# Substitutions in a minibinder against a GAF domain-containing protein

The target is a GAF domain-containing protein from Alphaproteobacteria.

Target sequence: MIYDQLHAACAALGTRLFTVTVQDLTLDVARRAYTSHPMEYPVSGTKPLTRDGWYDHCITGQQTFVANTTPEFAKYFFDHALISSLGLGSCINIPLVENGAVLGTVNLLAEEHHFTPEKLAAYEALVAQHHTALAAEMAKG

Starting binder sequence: GPRLDADLSEFEDNPRAQEYLEEFQEWVDEELAELIAAGLSDREQQEALNEFYEDELEAAENESDQEVVKRVFRGAMRQFFPNGRI

In silico complex, binder last:
């Protein structure tokens, strides 16, 4: 299954928590379709997305959101203390774009400062290499 | 209030594990309920839970107690303030 394959590849680069969220383009909702941490981040039904700076950057702007410290992601993630309790201090959300819209995001968390320019390029290349399979799997939802 | 769901099976040898669960349960039943009744936003409610957690974590006497506090906190956070971006 493509999510398992991508998870293993990201883990090999140092990702410690891996999820995939799928977005409904008409309703501005997201659901968690895959998780490495089912106790803290279980697969879920749809939940509304807030239109804030994260949304403007990642969903509207179709750009990877990058936060290499807790203060950076705490601005948008109300569960930042949960994240810190797991020993995690950085996060990226890589949007998967199909037909001009975000189908979903690949979400990676690791220790503080993990997402250097080199790591970002590697993770984005992994997502791009698997684009067709990811798009097909996200669309099932 | 809603019953907190935290898996404490890994902490069978910690004599205080159930006590921490009960302390968080009391906080939810009393303090969170008051914040909701006062009309505080989800962010304000979540920040109050973070502050309670930080106080409990700081007061914990050893690493095993700290891990229990973290386990119970993660359960409460997941139950009341789920993140749709991860």

All structures and binding outcomes here are computed predictions, untested by experiment.

## Candidate 1: Phe73Met

The binder is altered by Phe73Met in helix 3, where the ring rests against target Ala81 and Leu82. Its predicted grip is thereby loosened. No reliable pose emerges, so any explanation is tentative, but flexible methionine may give less support than a rigid ring. The starting binder remains the working design.

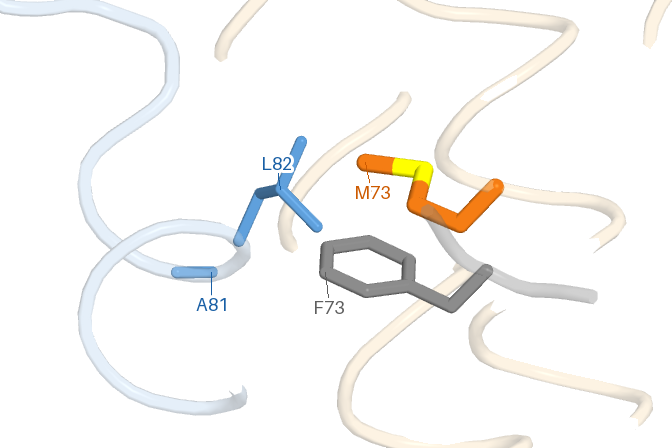
Phe73Met near target Ala81 and Leu82, with the old side chain gray, the new one orange and target residues blue. Each close-up shows one of several predicted models, with close polar atoms joined by dashes; the text counts only contacts that most of the models share.

## Candidate 2: Phe81Met

Modeled next is Phe81Met, at a binder loop position that only grazes target Asp79. It appears to leave binding essentially unaffected. Methionine finds no lasting partner, and although a few contacts lapse elsewhere, the ring probably contributed little. Phenylalanine stays.

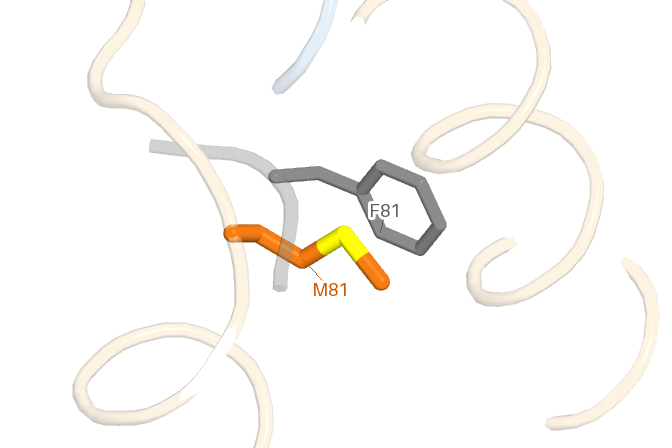
Phe81Met, with no target residue near enough to be drawn.

## Candidate 3: Gly84Pro

Binder Gly84, in the C-terminal loop, brushes target Thr21 and Ala30. In this binder, Gly84Pro is predicted to boost binding. Proline packs against target Leu49, and its ring restricts the backbone, which may lower the cost of ordering the loop. This candidate becomes the working design.

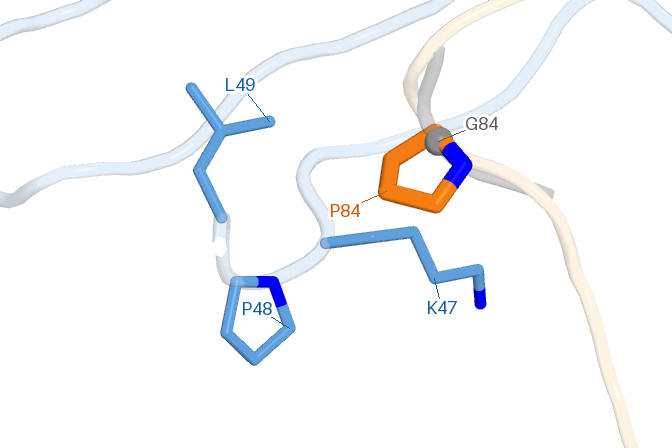
Gly84Pro beside target Lys47, Pro48 and Leu49.

## Candidate 4: Asp42Glu/Met77Tyr

Binder Asp42, in helix 2, touches target Phe78, while Met77, in helix 3, lies against target Asp79 and Leu82. Introducing Asp42Glu/Met77Tyr increases the predicted affinity. Glu42 makes no persistent contact. Tyr77 keeps methionine's partners, adds packing with target Phe78 and hydrogen-bonds to the backbone of Phe78 and Asp79. Tyrosine is the likelier contributor, though neither substitution is tested alone. Both enter the working design.

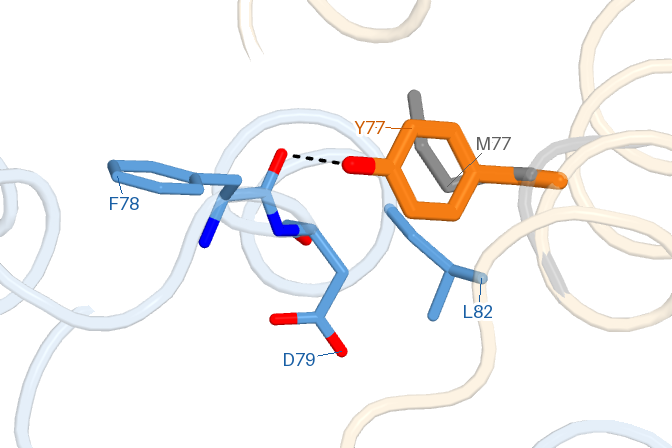
Met77Tyr with target Phe78, Asp79 and Leu82.

## Candidate 5: Ile86Val

Ile86Val shortens the binder's last residue, which nestles among target Tyr41, Phe77, Ile83 and Leu109 and makes a backbone hydrogen bond to target Arg32. The modeled grip stays much as it was. Valine retains all these partners except Ile83, suggesting that the pocket tolerates a slightly smaller branched side chain. The working design keeps isoleucine.

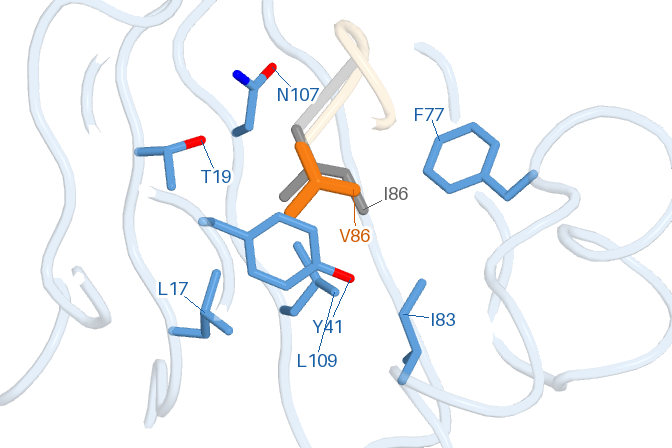
Ile86Val among target residues including Tyr41, Phe77, Ile83 and Leu109.

## Candidate 6: Asn83Ser

Binder Asn83, in the terminal loop, packs against and hydrogen-bonds to target Asp79, while its backbone bonds to target Arg32. Modeled here is Asn83Ser, which appears to impair binding severely. Only the backbone bond survives, and binder Pro82 loses target Lys47. Serine is probably too short to replace the amide as a donor to Asp79. Asparagine stays.

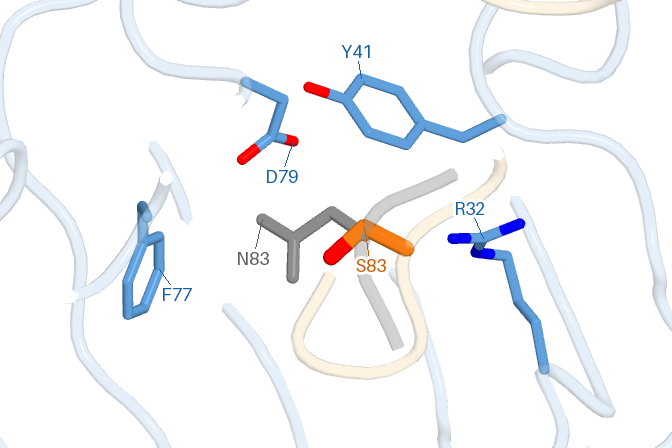
Asn83Ser with target Arg32, Tyr41, Phe77 and Asp79.

## Candidate 7: Arg85Val

Binder Arg85, in the same loop, forms a salt bridge with target Asp52 and hydrogen-bonds to the backbone of target Thr50 and Tyr76. It also packs on target Trp54 and Phe77, and its own backbone bonds to target Asn93. Arg85Val sharply reduces predicted binding. The pose shifts, leaving valine against target Phe77 and Asp79, with a backbone bond to the latter. A short nonpolar group presumably cannot replace arginine's reach and charge. The substitution is set aside.

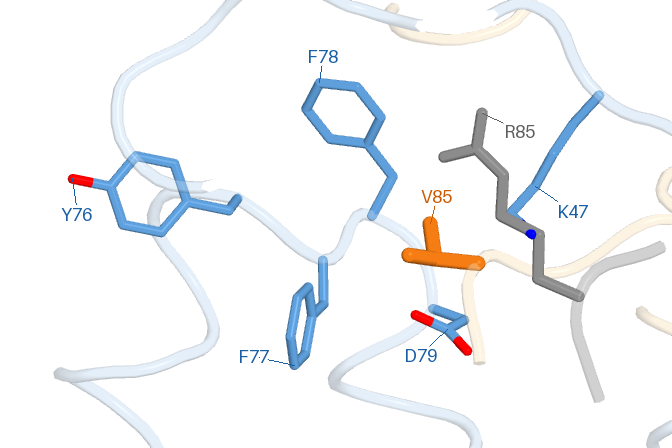
Arg85Val near target Tyr76, Phe77 and Asp79, with the old binder overlaid on the new pose.

## Candidate 8: Arg43Glu/Asn83Ser

Binder Arg43, in helix 2, leans on target Phe78, and Asn83 bonds to target Asp79 and Arg32. Introducing Arg43Glu/Asn83Ser greatly decreases the computed affinity. Glu43 still touches Phe78, while Ser83 touches Asp79 without hydrogen-bonding to it. Serine alone causes a large drop, so the charge reversal cannot be judged separately. Neither is kept.

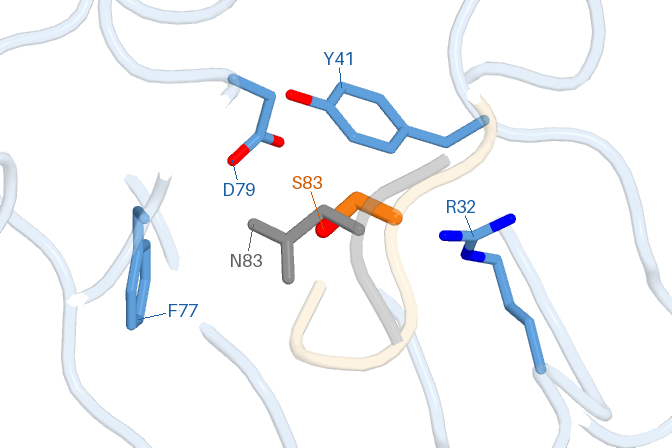
Asn83Ser with target Arg32, Tyr41, Phe77 and Asp79.

## Candidate 9: Asn83Ser/Ile86Val

Asn83Ser/Ile86Val alters both the binder's link to target Asp79 and the residue seated by target Tyr41, Phe77, Ile83 and Leu109. The predicted grip is much loosened. Ser83 again lacks the Asp79 hydrogen bond, and Val86 misses target Ile83. Since valine alone is about neutral, serine probably accounts for the decline. The working design stands.

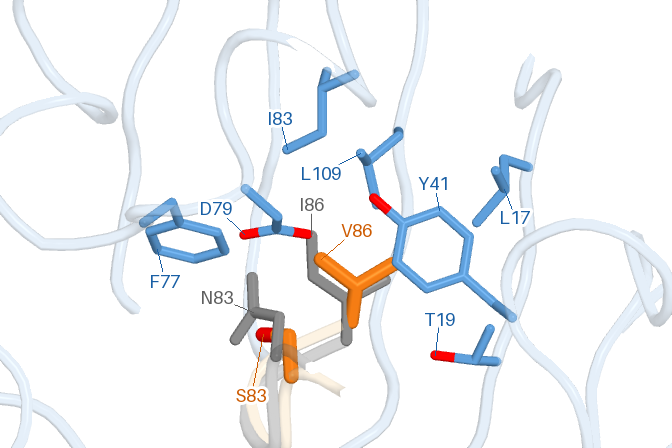
Asn83Ser/Ile86Val with target Tyr41, Phe77, Asp79, Ile83 and Leu109.

## Candidate 10: Asn83Asp

In this model, Asn83Asp exchanges the binder amide that bonds to target Asp79 for a carboxylate. It appears to impair binding badly. The backbone bond to target Arg32 persists, but the side-chain bond gives way to two neighboring negative charges. Aspartate matches asparagine in size, so together with serine it suggests a need for both length and a hydrogen-bond donor. Asparagine is retained.

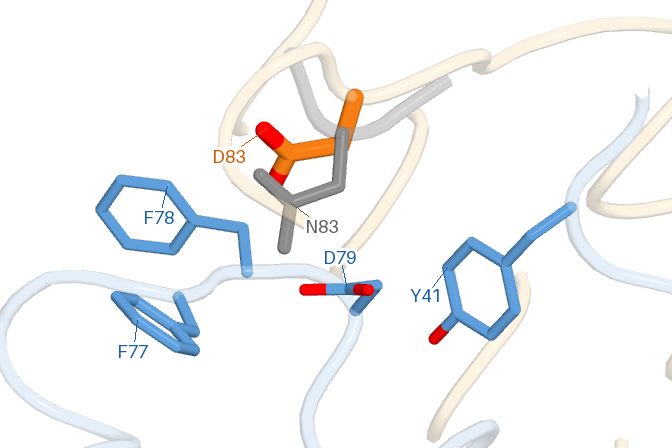
Asn83Asp with target Tyr41, Phe77, Phe78 and Asp79.

## Candidate 11: Arg85Leu/Ile86Val

Binder Arg85 engages target Asp52 and nearby backbone, while Ile86 occupies the hydrophobic pocket. In this binder, Arg85Leu/Ile86Val strongly reduces modeled binding. Leucine preserves packing on target Trp54 and Phe77 and the backbone bond to Asn93, but makes none of arginine's polar side-chain contacts. Val86 gives up target Ile83, a loss tolerated earlier, so position 85 is the likely cause. Neither substitution carries forward.

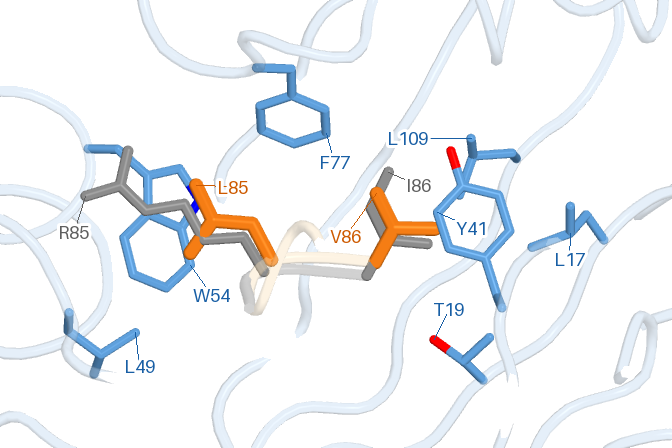
Arg85Leu/Ile86Val with target Tyr41, Trp54, Phe77 and Leu109.

## Candidate 12: Phe73Ala

Phe73Ala removes the binder ring that covers target Ala81 and Leu82. Introducing it lowers the expected affinity considerably. Alanine has no stable target contact, and binder Arg74 and Tyr77 lose hydrogen bonds, although Asn50 and Tyr53 gain some. The ring may help position the surrounding helices. It stays in the working design.

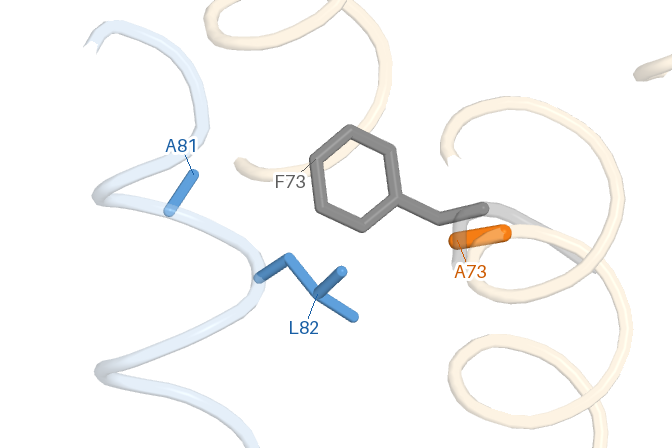
Phe73Ala near target Ala81 and Leu82.

## Candidate 13: Arg85Asn

The binder is altered by Arg85Asn, at the residue paired with target Asp52. Its computed grip is thereby greatly weakened. Asparagine keeps target Trp54, Phe77 and the backbone bond to Asn93, but loses the salt bridge and the bonds to Thr50 and Tyr76. Polarity alone seems insufficient: all three replacements lack arginine's length and positive charge. Arginine remains.

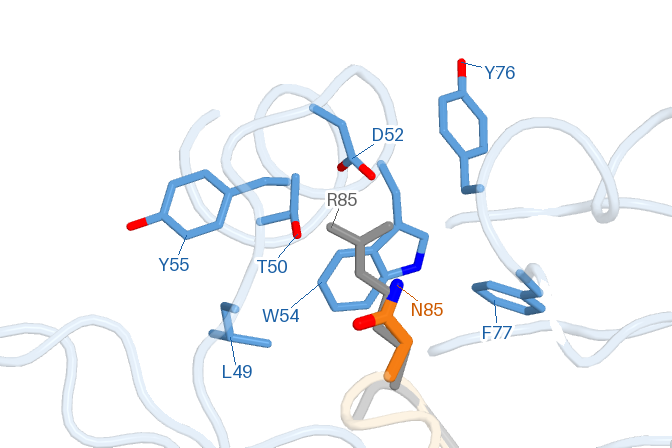
Arg85Asn with target Thr50, Asp52, Trp54, Tyr76 and Phe77.

## Candidate 14: Phe73Met/Arg78Asn

In binder helix 3, Phe73 contacts target Ala81 and Leu82, while Arg78 bonds to the backbone of target Met39 and touches Pro42. Modeled together, Phe73Met/Arg78Asn appears to impair binding heavily. Met73 has no steady partner, Asn78 retains only Pro42, and binder Arg74 loses its bonds to target Ser85. The drop exceeds that of Phe73Met in the starting binder, hinting that Arg78 contributes, though the backgrounds differ. Both substitutions are dropped.

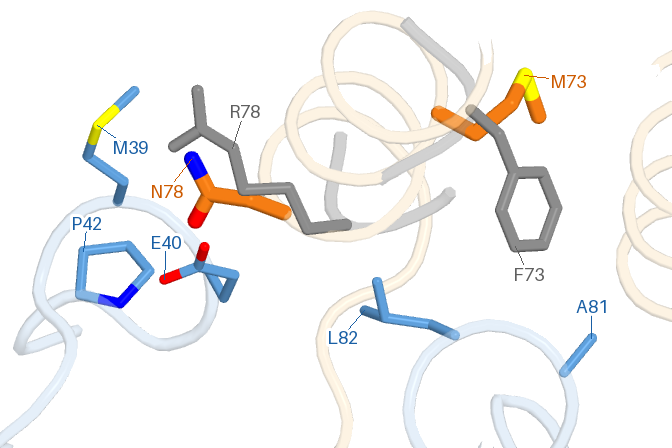
Phe73Met/Arg78Asn with target Met39, Pro42, Ala81 and Leu82.

## Candidate 15: Lys70Leu

Binder Lys70, in helix 3, rests against target Ser85. In this binder, Lys70Leu is predicted to reduce binding substantially. Leucine scarcely reaches the serine, and binder Tyr53 and Arg74 lose packing with target Ala81 and Glu40, respectively. These modest changes do not explain so large an effect. Lysine is kept.

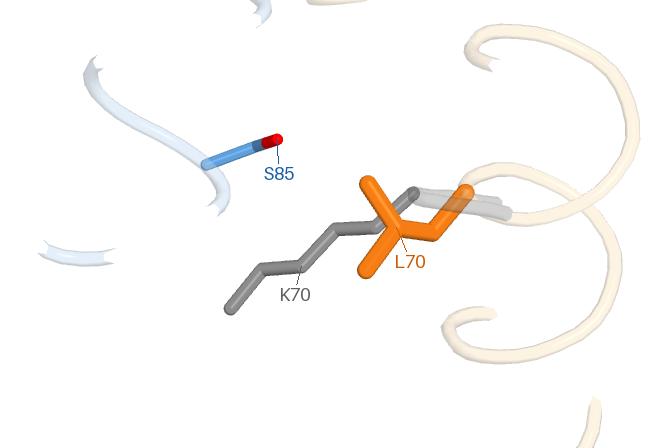
Lys70Leu beside target Ser85.

## Candidate 16: Arg74Leu/Tyr77Trp

Binder Arg74, in helix 3, forms a salt bridge with target Glu40, hydrogen-bonds to Ser85 and touches Leu82 and Leu86. Binder Tyr77 bonds to the backbone of target Phe78 and Asp79 and packs on both and on Leu82. Introducing Arg74Leu/Tyr77Trp greatly decreases predicted affinity. Leu74 only packs, against target Met39, Glu40 and Leu82, while Trp77 loses the hydrogen bonds and Leu82. Tryptophan may fit poorly, but the two effects cannot be separated. The working design is unchanged.

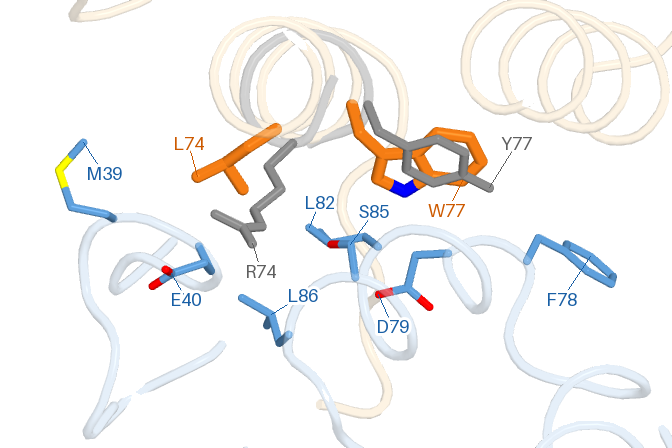
Arg74Leu/Tyr77Trp with target Glu40, Phe78, Asp79, Leu82 and Ser85.

## Candidate 17: Tyr53Phe/Tyr77Leu

Tyr53Phe/Tyr77Leu alters two binder tyrosines, one in helix 2 against target Ala81 and the other against target Phe78, Asp79 and Leu82. The modeled grip becomes far looser. Phe53 has no lasting contact, and Leu77 keeps only Leu82, with no hydrogen bonds. Losing either the hydroxyl at 53 or the whole phenol group at 77 could be responsible. Both tyrosines stay.

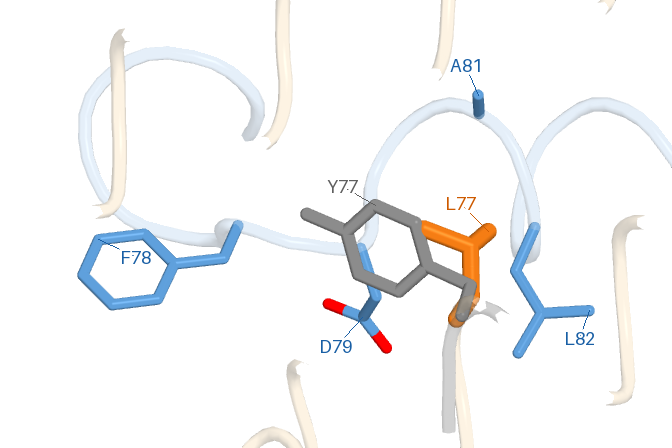
Tyr77Leu with target Phe78, Asp79, Ala81 and Leu82.

## Candidate 18: Arg74Thr

Modeled here is Arg74Thr, at the binder residue that engages target Glu40, Leu82, Ser85 and Leu86. It appears to enhance binding. Threonine merely packs on target Met39 and Glu40, and binder Lys70 and Phe73 lose their target packing. However, binder Glu47 and Asn50 gain hydrogen bonds to target His80. The smaller side chain may let helix 2 settle against the target, outweighing the lost salt bridge. Threonine joins the working design.

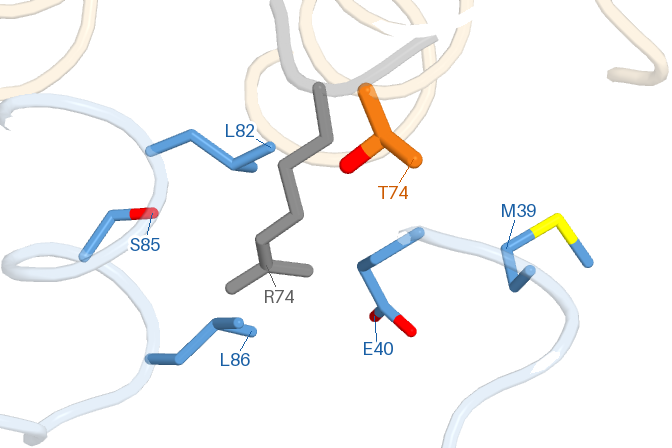
Arg74Thr with target Met39, Glu40, Leu82, Ser85 and Leu86.

## The resulting design

The best design carries Asp42Glu/Arg74Thr/Met77Tyr/Gly84Pro. Its interface is modeled with confidence, and its predicted binding is far better than the starting binder's.

Final binder sequence: GPRLDADLSEFEDNPRAQEYLEEFQEWVDEELAELIAAGLSEREQQEALNEFYEDELEAAENESDQEVVKRVFTGAYRQFFPNPRI

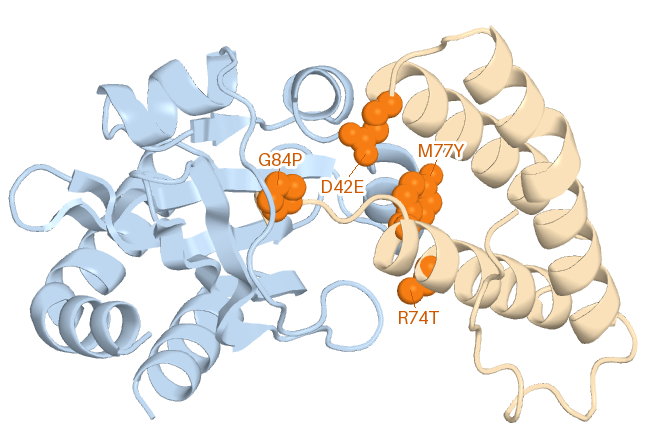
The final complex, with the target pale blue, the binder pale orange and side chains that differ from the start as orange spheres.

## What the target asks of a binder

The predictions favor a binder anchored by its terminal loop. Position 85 needs arginine's long, positive side chain to reach target Asp52 and the backbone of Thr50 and Tyr76. Position 83 needs a neutral amide for target Asp79. Proline suits 84, beside target Leu49, and either isoleucine or valine serves at 86, by target Tyr41, Phe77 and Leu109.

On the binder's helices, the models favor tyrosine at 77, over target Asp79 and Leu82, though it is adopted alongside Glu42 and its hydrogen bonds are absent from the final model. Compact threonine is preferred to arginine at 74. Binder Glu47 and Asn50 supply polar partners for target His80, Tyr53 for target Ser85, and Arg78 for the backbone of target Met39.

The predictions disfavor serine or a negative charge at binder position 83, short uncharged residues at 85, leucine at 70 and loss of the ring at 73. Phe73 no longer packs on the target in the final model, so its role may be structural. A binder side chain's direct contacts are thus only a partial guide to its value.